Mutating an antibody against a Streptomyces cupin domain-containing protein

Our target is a cupin domain-containing protein from an unclassified Streptomyces.

Target sequence: MAGLVRKNFDSADETRPFRDGTGRLDLLMTNGGPVGRAVFEPGWHWTEHVGPLVGTDRCTAAHTAYMVSGRMKIVMDDGESTEYAAGDFMEVAPGHDAWVVGDEACVVLDWTGFGDYAKPRSG

Starting antibody Fv, numbered sequentially along each chain: VH: QVHLVQSGAEVKEPGSSVTVSCKASGGTSGISFYSWVRQAPGQGLEWMGGILTKFGTATSAQRFQGRVTFTADESTTTVYMDLSSLRSDDTAVYYCAREDFDLWIGVLVPPEPGLRSWGQGTLVTVSS VL: EIVMTQSPATLSLSSGERATLSCRASRSVSIFLAWYQQKPGQAPRLLIYDASKRATGFSARFAGSGSGTEFTLTISSLQSEDSAIYYCQQDNTLGQYTFGQGTKVEIK

This is the structural model for those sequences.
């Protein structure tokens, strides 16, 4: 058991490339669960690359993430939209579309699987 | 280890339909893509299409569009291929094969790519 | 549709020789290429995924390489149990897979 963990996404525990060459997911396995760095290449668009596979035209997942670099436009079902850029913290409700803006990859850190270690334990 | 067991061999008349089942056991159920691949006698492998479980999204190769249907029964961990308007050149061994996915940040990514589990195959013979 | 073309159709070699099998895609599939081994009367068995990663249960004698449109499977020091038909398959886009026509490897 290690009381200190030091890892780097540049030598990730796992790397899972996206099909169609649209990005990749780098995973670090930590004591508290997996932490991801997602790289979305220019041209990535949720309704183009994911929607047809899951049979919807909107992403139905919630996201909590940190934008490391690049830009991503997110549009909600009701037309609300914003563009996230480097340094932004992201909370995104279900019912959205998303795409990379510009010619640079969008790099996002995600802790979706991490939350339970920080919560009070229930009996 | 995932185990895929297919339904038994069938002899069919031209113009009829066939349903081949593929039941999964073992492994962790979640998001899986089941491919159907056929092989005519002495011929190579031909991908026909498949279905993504959990979401029910089916895709078929263009040459089979309009004749093939893929369905899944999550309660029994069984997938089905229905092929209609059978012709003599549909005589083949039909395989199911499975690939698993994780959904991460709204994107499907396989932890271990490739069709890793294969059924034993089902011979469908279309007589004249 | 992405067409996968394998060569040669048949490769007859002696035990201990090195086999080289080629697979070409009609357009780029990046690294998303798998190889399968099929012996008579059996279902295909995954051998290589992501162009170069070997599946569990296969000897280090099997090596995959390539990216984009050109891929190679190499079998060093052929053994009698390697006699089979080998298929390449692209999985660049989920639900739009294609197989090559196969290369038969014969020993002796």
């Amino acid at each position: 058991m290690a009381g200190l963990v030091r890892k780097n996404f540049d030598s990730a525990d796992e790397t899972r490339p996206f099909r169609d060459g649209t990005g990749r997911l780098d995973l670090l396995m930590t004591n508290g669960g997996p932490v991801g760095r997602a790289v979305f290449e220019p041209g990535w668009h949720w309704t183009e690359h994911v929607g047809p596979l899951v049979g919807t035209d909107r992403c139905t997942a919630a996201h909590t993430a940190y934008m490391v670099s690049g830009r991503m436009k997110i549009v909600m079902d009701d037309g609300e939209s914003t563009e996230y850029a480097a340094g932004d913290f992201m909370e995104v409700a279900p019912g959205h579309d998303a795409w990379v803006v510009g010619d640079e990859a969008c790099v996002v850190l995600d802790w979706t699987g991490f939350g339970d270690y920080a919560k009070p334990r229930s009996g | 280890q995932v185990h895929l067991v297919q339904s038994g061999a069938e002899v069919k008349e031209p113009g009829s339909s066939v349903t081949v089942s593929c039941k999964a056991s073992g492994g962790t159920s979640g998001i899986s893509f089941y491919s159907w691949v056929r092989q005519a006698p002495g011929q190579g492998l031909e991908w026909m299409g498949g279905i993504l479980t959990k979401f029910g999204t089916a895709t078929s190769a263009q040459r089979f569009q309009g004749r093939v249907t893929f369905t899944a029964d999550e309660s029994t961990t069984t997938v089905y291929m229905d092929l209609s308007s059978l012709r003599s050149d549909d005589t083949a061994v039909y395989y199911c094969a499975r690939e698993d996915f994780d959904l991460w940040i709204g994107v499907l990514v396989p932890p271990e790519p490739g069709l890793r589990s294969w059924g034993q195959g089902t011979l469908v013979t279309v007589s004249s | 549709e992405i067409v996968m073309t394998q060569s040669p159709a048949t490769l007859s070699l002696s035990s201990g020789e090195r086999a080289t099998l080629s697979c070409r895609a009609s357009r780029s599939v990046s690294i998303f290429l798998a190889w399968y081994q099929q012996k008579p009367g059996q279902a295909p068995r995954l051998l290589i995924y992501d162009a170069s990663k070997r599946a569990t249960g296969f000897s280090a004698r099997f090596a995959g390489s390539g990216s984009g449109t050109e891929f190679t499977l190499t079998i060093s020091s052929l053994q009698s149990e390697d006699s089979a038909i080998y298929y390449c398959q692209q999985d660049n886009t989920l639900g739009q897979y294609t197989f090559g026509q196969g290369t038969k490897v014969e020993i002796k």

Every structure and outcome here is a computed prediction, and no binding has been measured.

We begin with heavy-chain P111G, and predicted binding is essentially unchanged. Proline at this CDR-H3 position only grazes the target's Arg16, and glycine does the same, so the ring seems to contribute little. The starting design remains the current lead.

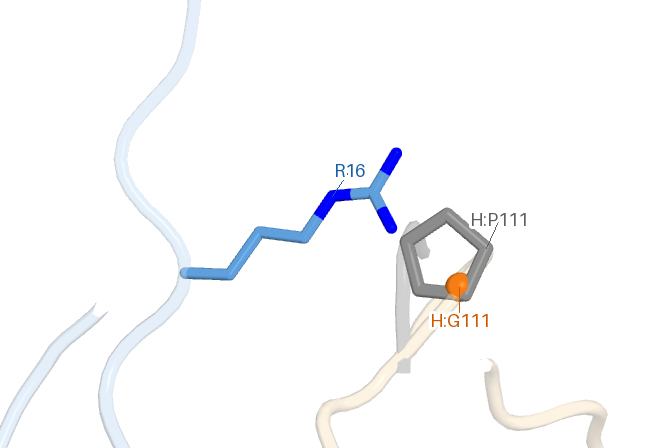
Heavy-chain P111G beside Arg16, with the old side chain in gray, the new one in orange and the target in blue. Each close-up shows one of several predicted models, with close polar atoms joined by dashes; the discussion ignores those that don't recur across predictions.

Trial 2 pairs heavy-chain L103F with light-chain S30Y, for a predicted gain. In CDR-H3, Leu103 has no steady contact, and phenylalanine only brushes target Val50, Val54 and Ala61. In CDR-L1, Ser30 also lacks a partner, but the longer tyrosine rests against target Asp20 and Gly21 and hydrogen bonds to the Asp20 backbone. The tyrosine looks the likelier contributor, though we cannot separate the mutations. Both enter the current lead.

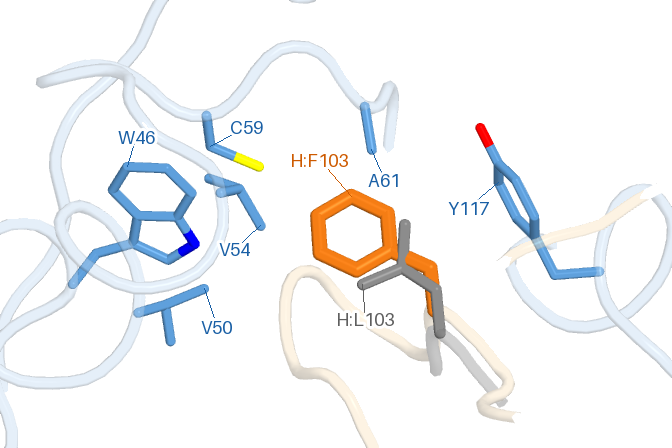
Heavy-chain L103F with target residues including Val50, Val54 and Ala61.

With heavy-chain F55W in trial 3, predicted affinity stays about level. Either aromatic side chain in CDR-H2 lies against target Val54, so the larger one apparently adds little. We keep phenylalanine.

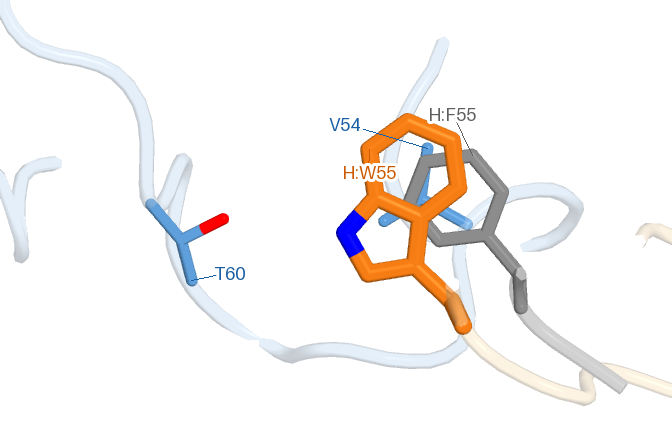
Heavy-chain F55W with target Val54 and Thr60.

Trial 4 combines heavy-chain F55I and light-chain N92G, and predicted binding is much weaker. Isoleucine still meets target Val54. In CDR-L3, however, Asn92 nestles against target Asp20 and hydrogen bonds to its side chain and backbone, whereas glycine offers only a bond between backbones. Light-chain Tyr30 also loses hold of Asp20. A loosened grip on this target loop may explain the result, although either mutation could contribute.

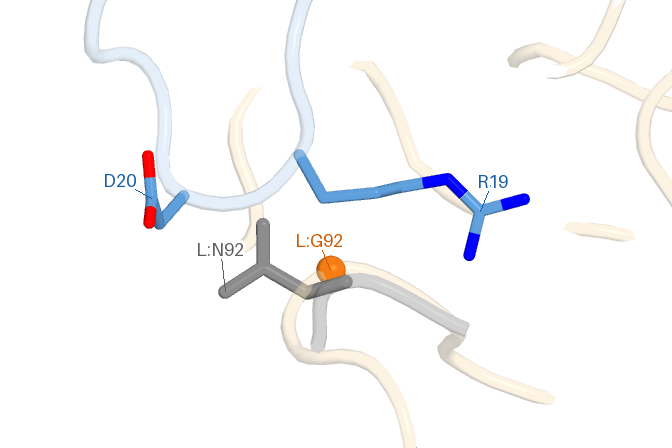
Light-chain N92G with target Arg19 and Asp20.

Heavy-chain G106A, our fifth trial, is disfavored by the calculation. The backbone hydrogen bond from this CDR-H3 position to target Trp46 survives, so the contacts do not explain the loss. Perhaps the loop needs glycine's small size or conformational freedom.

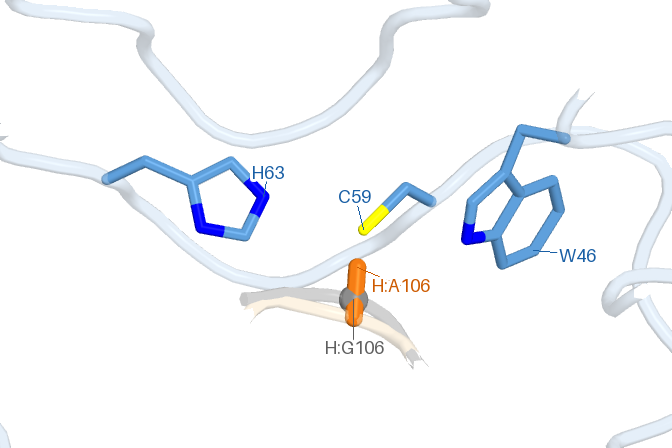
Heavy-chain G106A with target Trp46, Cys59 and His63.

In trial 6, heavy-chain E112G with light-chain N92S produces a large predicted loss. The antibody can no longer be placed reliably, leaving us only the old contacts. Heavy-chain Glu112 has no steady partner, while light-chain Asn92 holds target Asp20. Serine may be too short for that job, or the added glycine may unsettle CDR-H3.

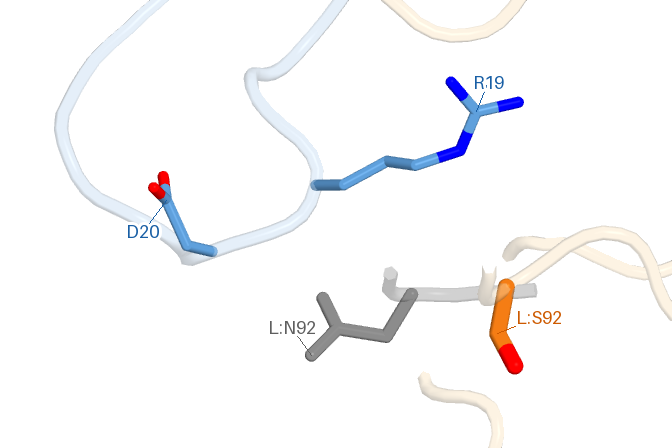
Light-chain N92S with target Arg19 and Asp20.

Trial 7 brings heavy-chain W104R and I105H, and predicted affinity is far lower. Trp104 in CDR-H3 spreads over a patch including target Leu25, Leu27, Pro34 and Gly36. Arginine keeps only Leu27 and puts a positive charge near the target's own Arg16. Next door, Ile105 touches target Ala38, Phe40 and Asp110, while histidine meets Leu25 and hydrogen bonds to Asp110. That bond probably cannot repay the lost hydrophobic cover and the repulsion.

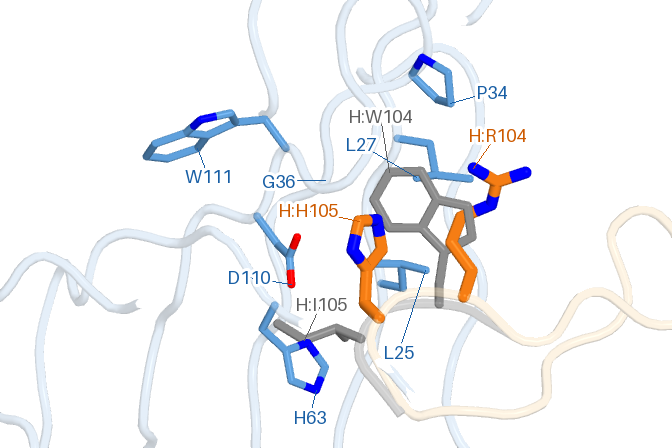
Heavy-chain W104R and I105H with target residues including Leu25, Leu27, Pro34 and Asp110.

Heavy-chain D102N, in trial 8, makes a poorer predicted binder. Asp102 in CDR-H3 forms a salt bridge with target Arg16, and asparagine finds no lasting contact. Since the two side chains are nearly the same shape, we can infer that the charge matters.

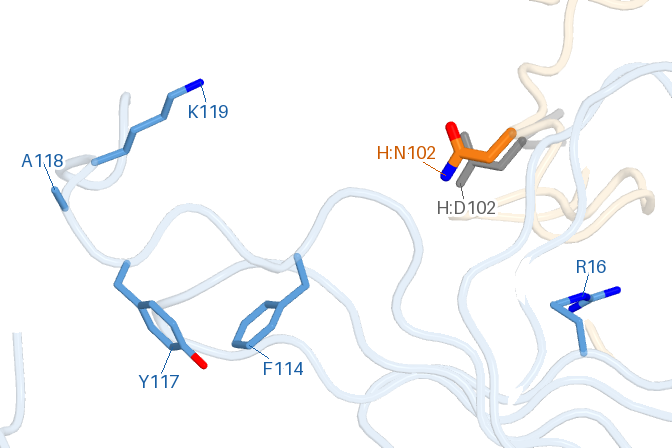
Heavy-chain D102N with target residues including Arg16, Tyr117 and Ala118.

For trial 9 we have heavy-chain T57W and L108T, which the calculation strongly disfavors. In the current lead, Thr57 of CDR-H2 touches target Leu53 and hydrogen bonds to its backbone, while Leu108 of CDR-H3 covers Leu53 and Val54. The mutant has no dependable binding arrangement. Plausibly tryptophan crowds this target helix, or threonine gives it too little hydrophobic surface.

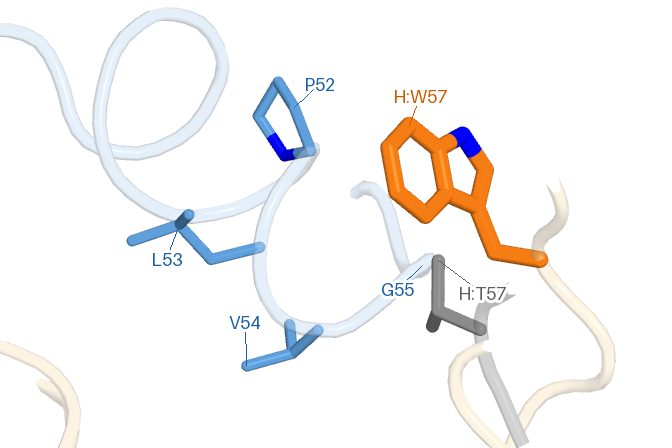
Heavy-chain T57W with target Pro52, Leu53, Val54 and Gly55.

Trial 10 joins heavy-chain F55D to light-chain F32L, and we see a large predicted loss. The mutant's placement is too uncertain to read contacts from. Beforehand, heavy-chain Phe55 sits on target Val54, and light-chain Phe32 in CDR-L1 lies along target Pro17, Phe18 and Arg19. A carboxylate should suit valine poorly, and leucine lacks a broad aromatic face, but we cannot apportion the blame.

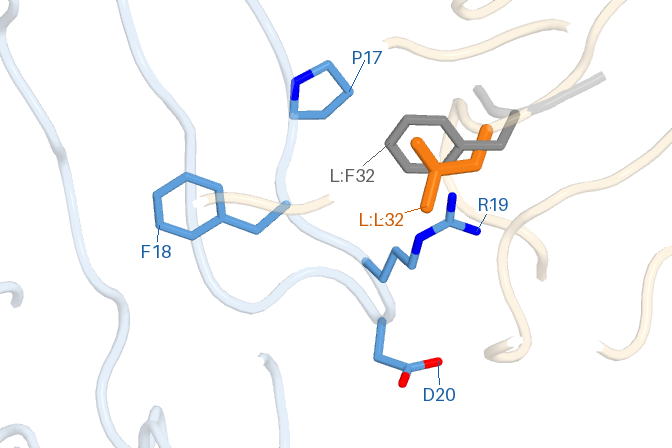
Light-chain F32L with target Pro17, Phe18, Arg19 and Asp20.

With heavy-chain F103R and P111F in trial 11, predicted binding is weaker. Both positions only skim the target before and after, so their own contacts tell us little. The cost may be indirect: among other shifts, heavy-chain Trp104 leaves target Pro34, and light-chain Tyr30 loses its hydrogen bond to target Asp20. The current lead is still the design from trial 2.

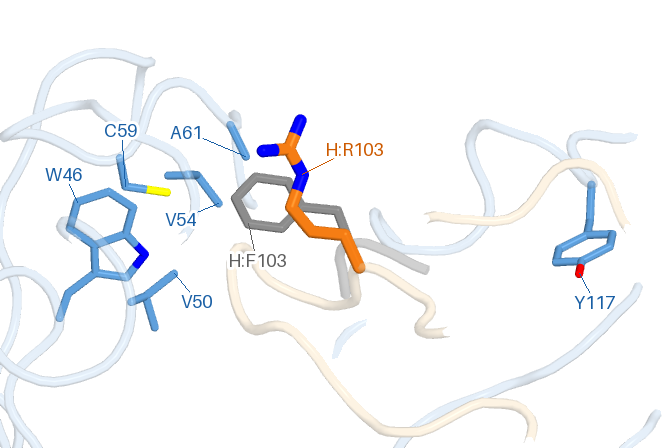
Heavy-chain F103R with target residues including Val50, Val54 and Ala61.

Trial 12 is heavy-chain T57N, and predicted affinity is higher. Threonine hydrogen bonds to the backbone of target Leu53. Asparagine reaches the backbones of both Pro52 and Leu53, and settles against Val54 and Gly55. Its amide seems well matched to the exposed backbone at the end of this helix. The mutation joins the current lead.

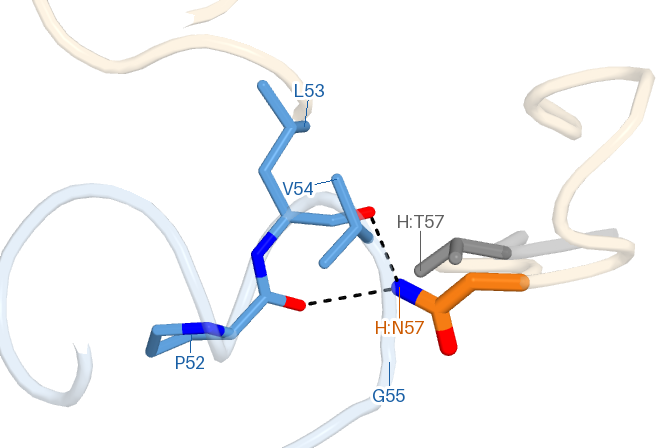
Heavy-chain T57N with target Pro52, Leu53, Val54 and Gly55.

In trial 13, heavy-chain I105W and L108Y give a poorer predicted binder. Ile105 now touches target Val108 and Asp110. Tryptophan reaches much further, to target Phe40, His63, Ala65, Met72 and Met90, and hydrogen bonds to His63 and Asp110. But the antibody shifts. Heavy-chain residue 108 abandons target Leu53 and Val54 for Arg19, and heavy-chain Trp104 loses target Leu27 and Pro34. The added bulk appears to buy local contacts at the expense of the overall fit, and we keep neither mutation.

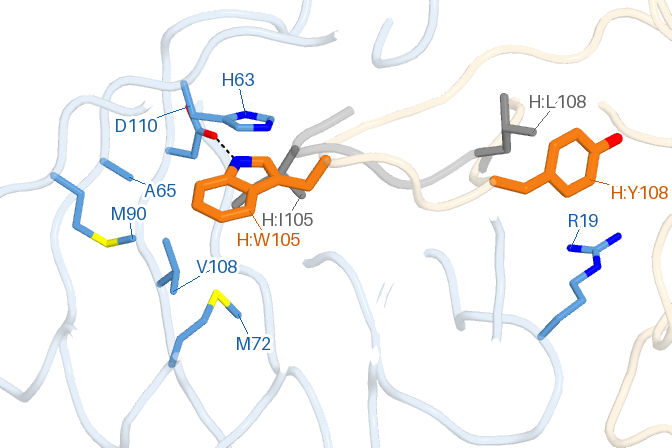
Heavy-chain I105W and L108Y with target residues including Arg19, His63, Met90 and Asp110.

Heavy-chain I105F and V109L come together in trial 14, and the calculation favors them. Phe105 gives up isoleucine's contact with target Asp110, keeps Val108, and adds Phe40, His63 and Ala65. Leu109, also in CDR-H3, retains valine's contacts with target Arg16 and Phe18 and extends to Leu25. Meanwhile, heavy-chain Phe33 and Phe101 close onto target Leu53. These modest enlargements seem to fill the available space, and the pair enters the current lead.

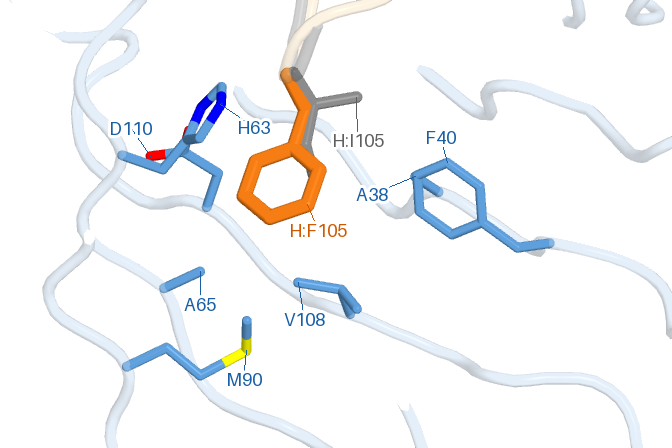
Heavy-chain I105F with target residues including Phe40, His63, Ala65 and Val108.

Trial 15 applies the heavy-chain reversions N57T and F105I, for a predicted loss. Threonine hydrogen bonds to the backbone of target Leu53 and Gly55 but misses Pro52. Isoleucine touches target Phe40 and Asp110 but gives up His63, Ala65 and Val108. This supports retaining heavy-chain Asn57 and Phe105 together, without telling us the share of each.

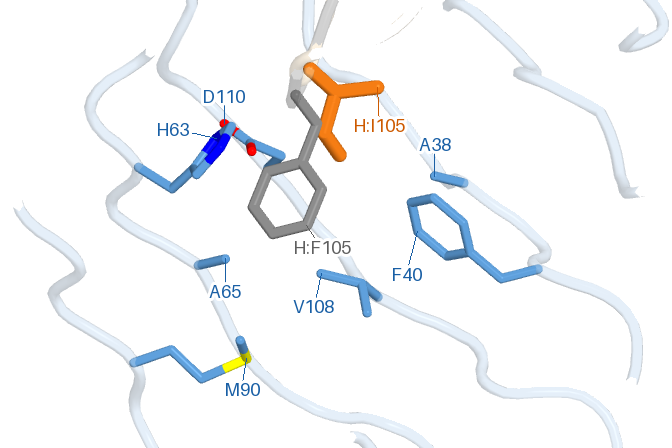
Heavy-chain F105I with target residues including Phe40, His63, Ala65 and Asp110.

The best design overall is therefore that of trial 14, a far better predicted binder than the start. It carries heavy-chain T57N, L103F, I105F and V109L, plus light-chain S30Y.

Final sequence: VH: QVHLVQSGAEVKEPGSSVTVSCKASGGTSGISFYSWVRQAPGQGLEWMGGILTKFGNATSAQRFQGRVTFTADESTTTVYMDLSSLRSDDTAVYYCAREDFDFWFGVLLPPEPGLRSWGQGTLVTVSS VL: EIVMTQSPATLSLSSGERATLSCRASRSVYIFLAWYQQKPGQAPRLLIYDASKRATGFSARFAGSGSGTEFTLTISSLQSEDSAIYYCQQDNTLGQYTFGQGTKVEIK

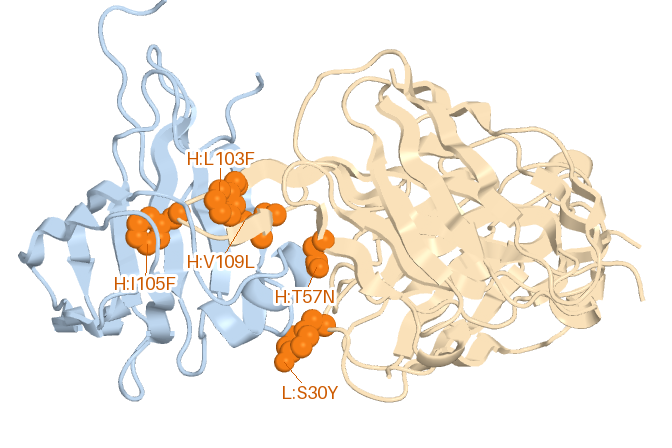
The final complex, with the target in pale blue, the antibody in pale orange and the side chains that differ from the start as orange spheres.

So what does this target want? The predictions favor a largely hydrophobic heavy-chain CDR-H3, with Trp104 over target Leu25, Leu27 and Pro34, Phe105 among target Phe40, His63 and Ala65, and leucines at heavy-chain positions 108 and 109. Single mutations in that loop argue for glycine at 106 and a negative charge at 102, facing target Arg16.

At the target helix bearing Leu53 and Val54, the predictions accept either phenylalanine or tryptophan at heavy-chain 55 and prefer asparagine at heavy-chain 57 for hydrogen bonds to the backbone. Along target Pro17 to Gly21, the favored designs place the light-chain aromatics Tyr30 and Phe32 and the amide of Asn92, though that evidence comes from paired mutations. Light-chain Asp91, never varied, adds a salt bridge to target Arg19.

The predictions suggest avoiding charges on the hydrophobic patches, shorter side chains at light-chain 92, and bulk that gains contacts in one place while displacing the rest of the interface.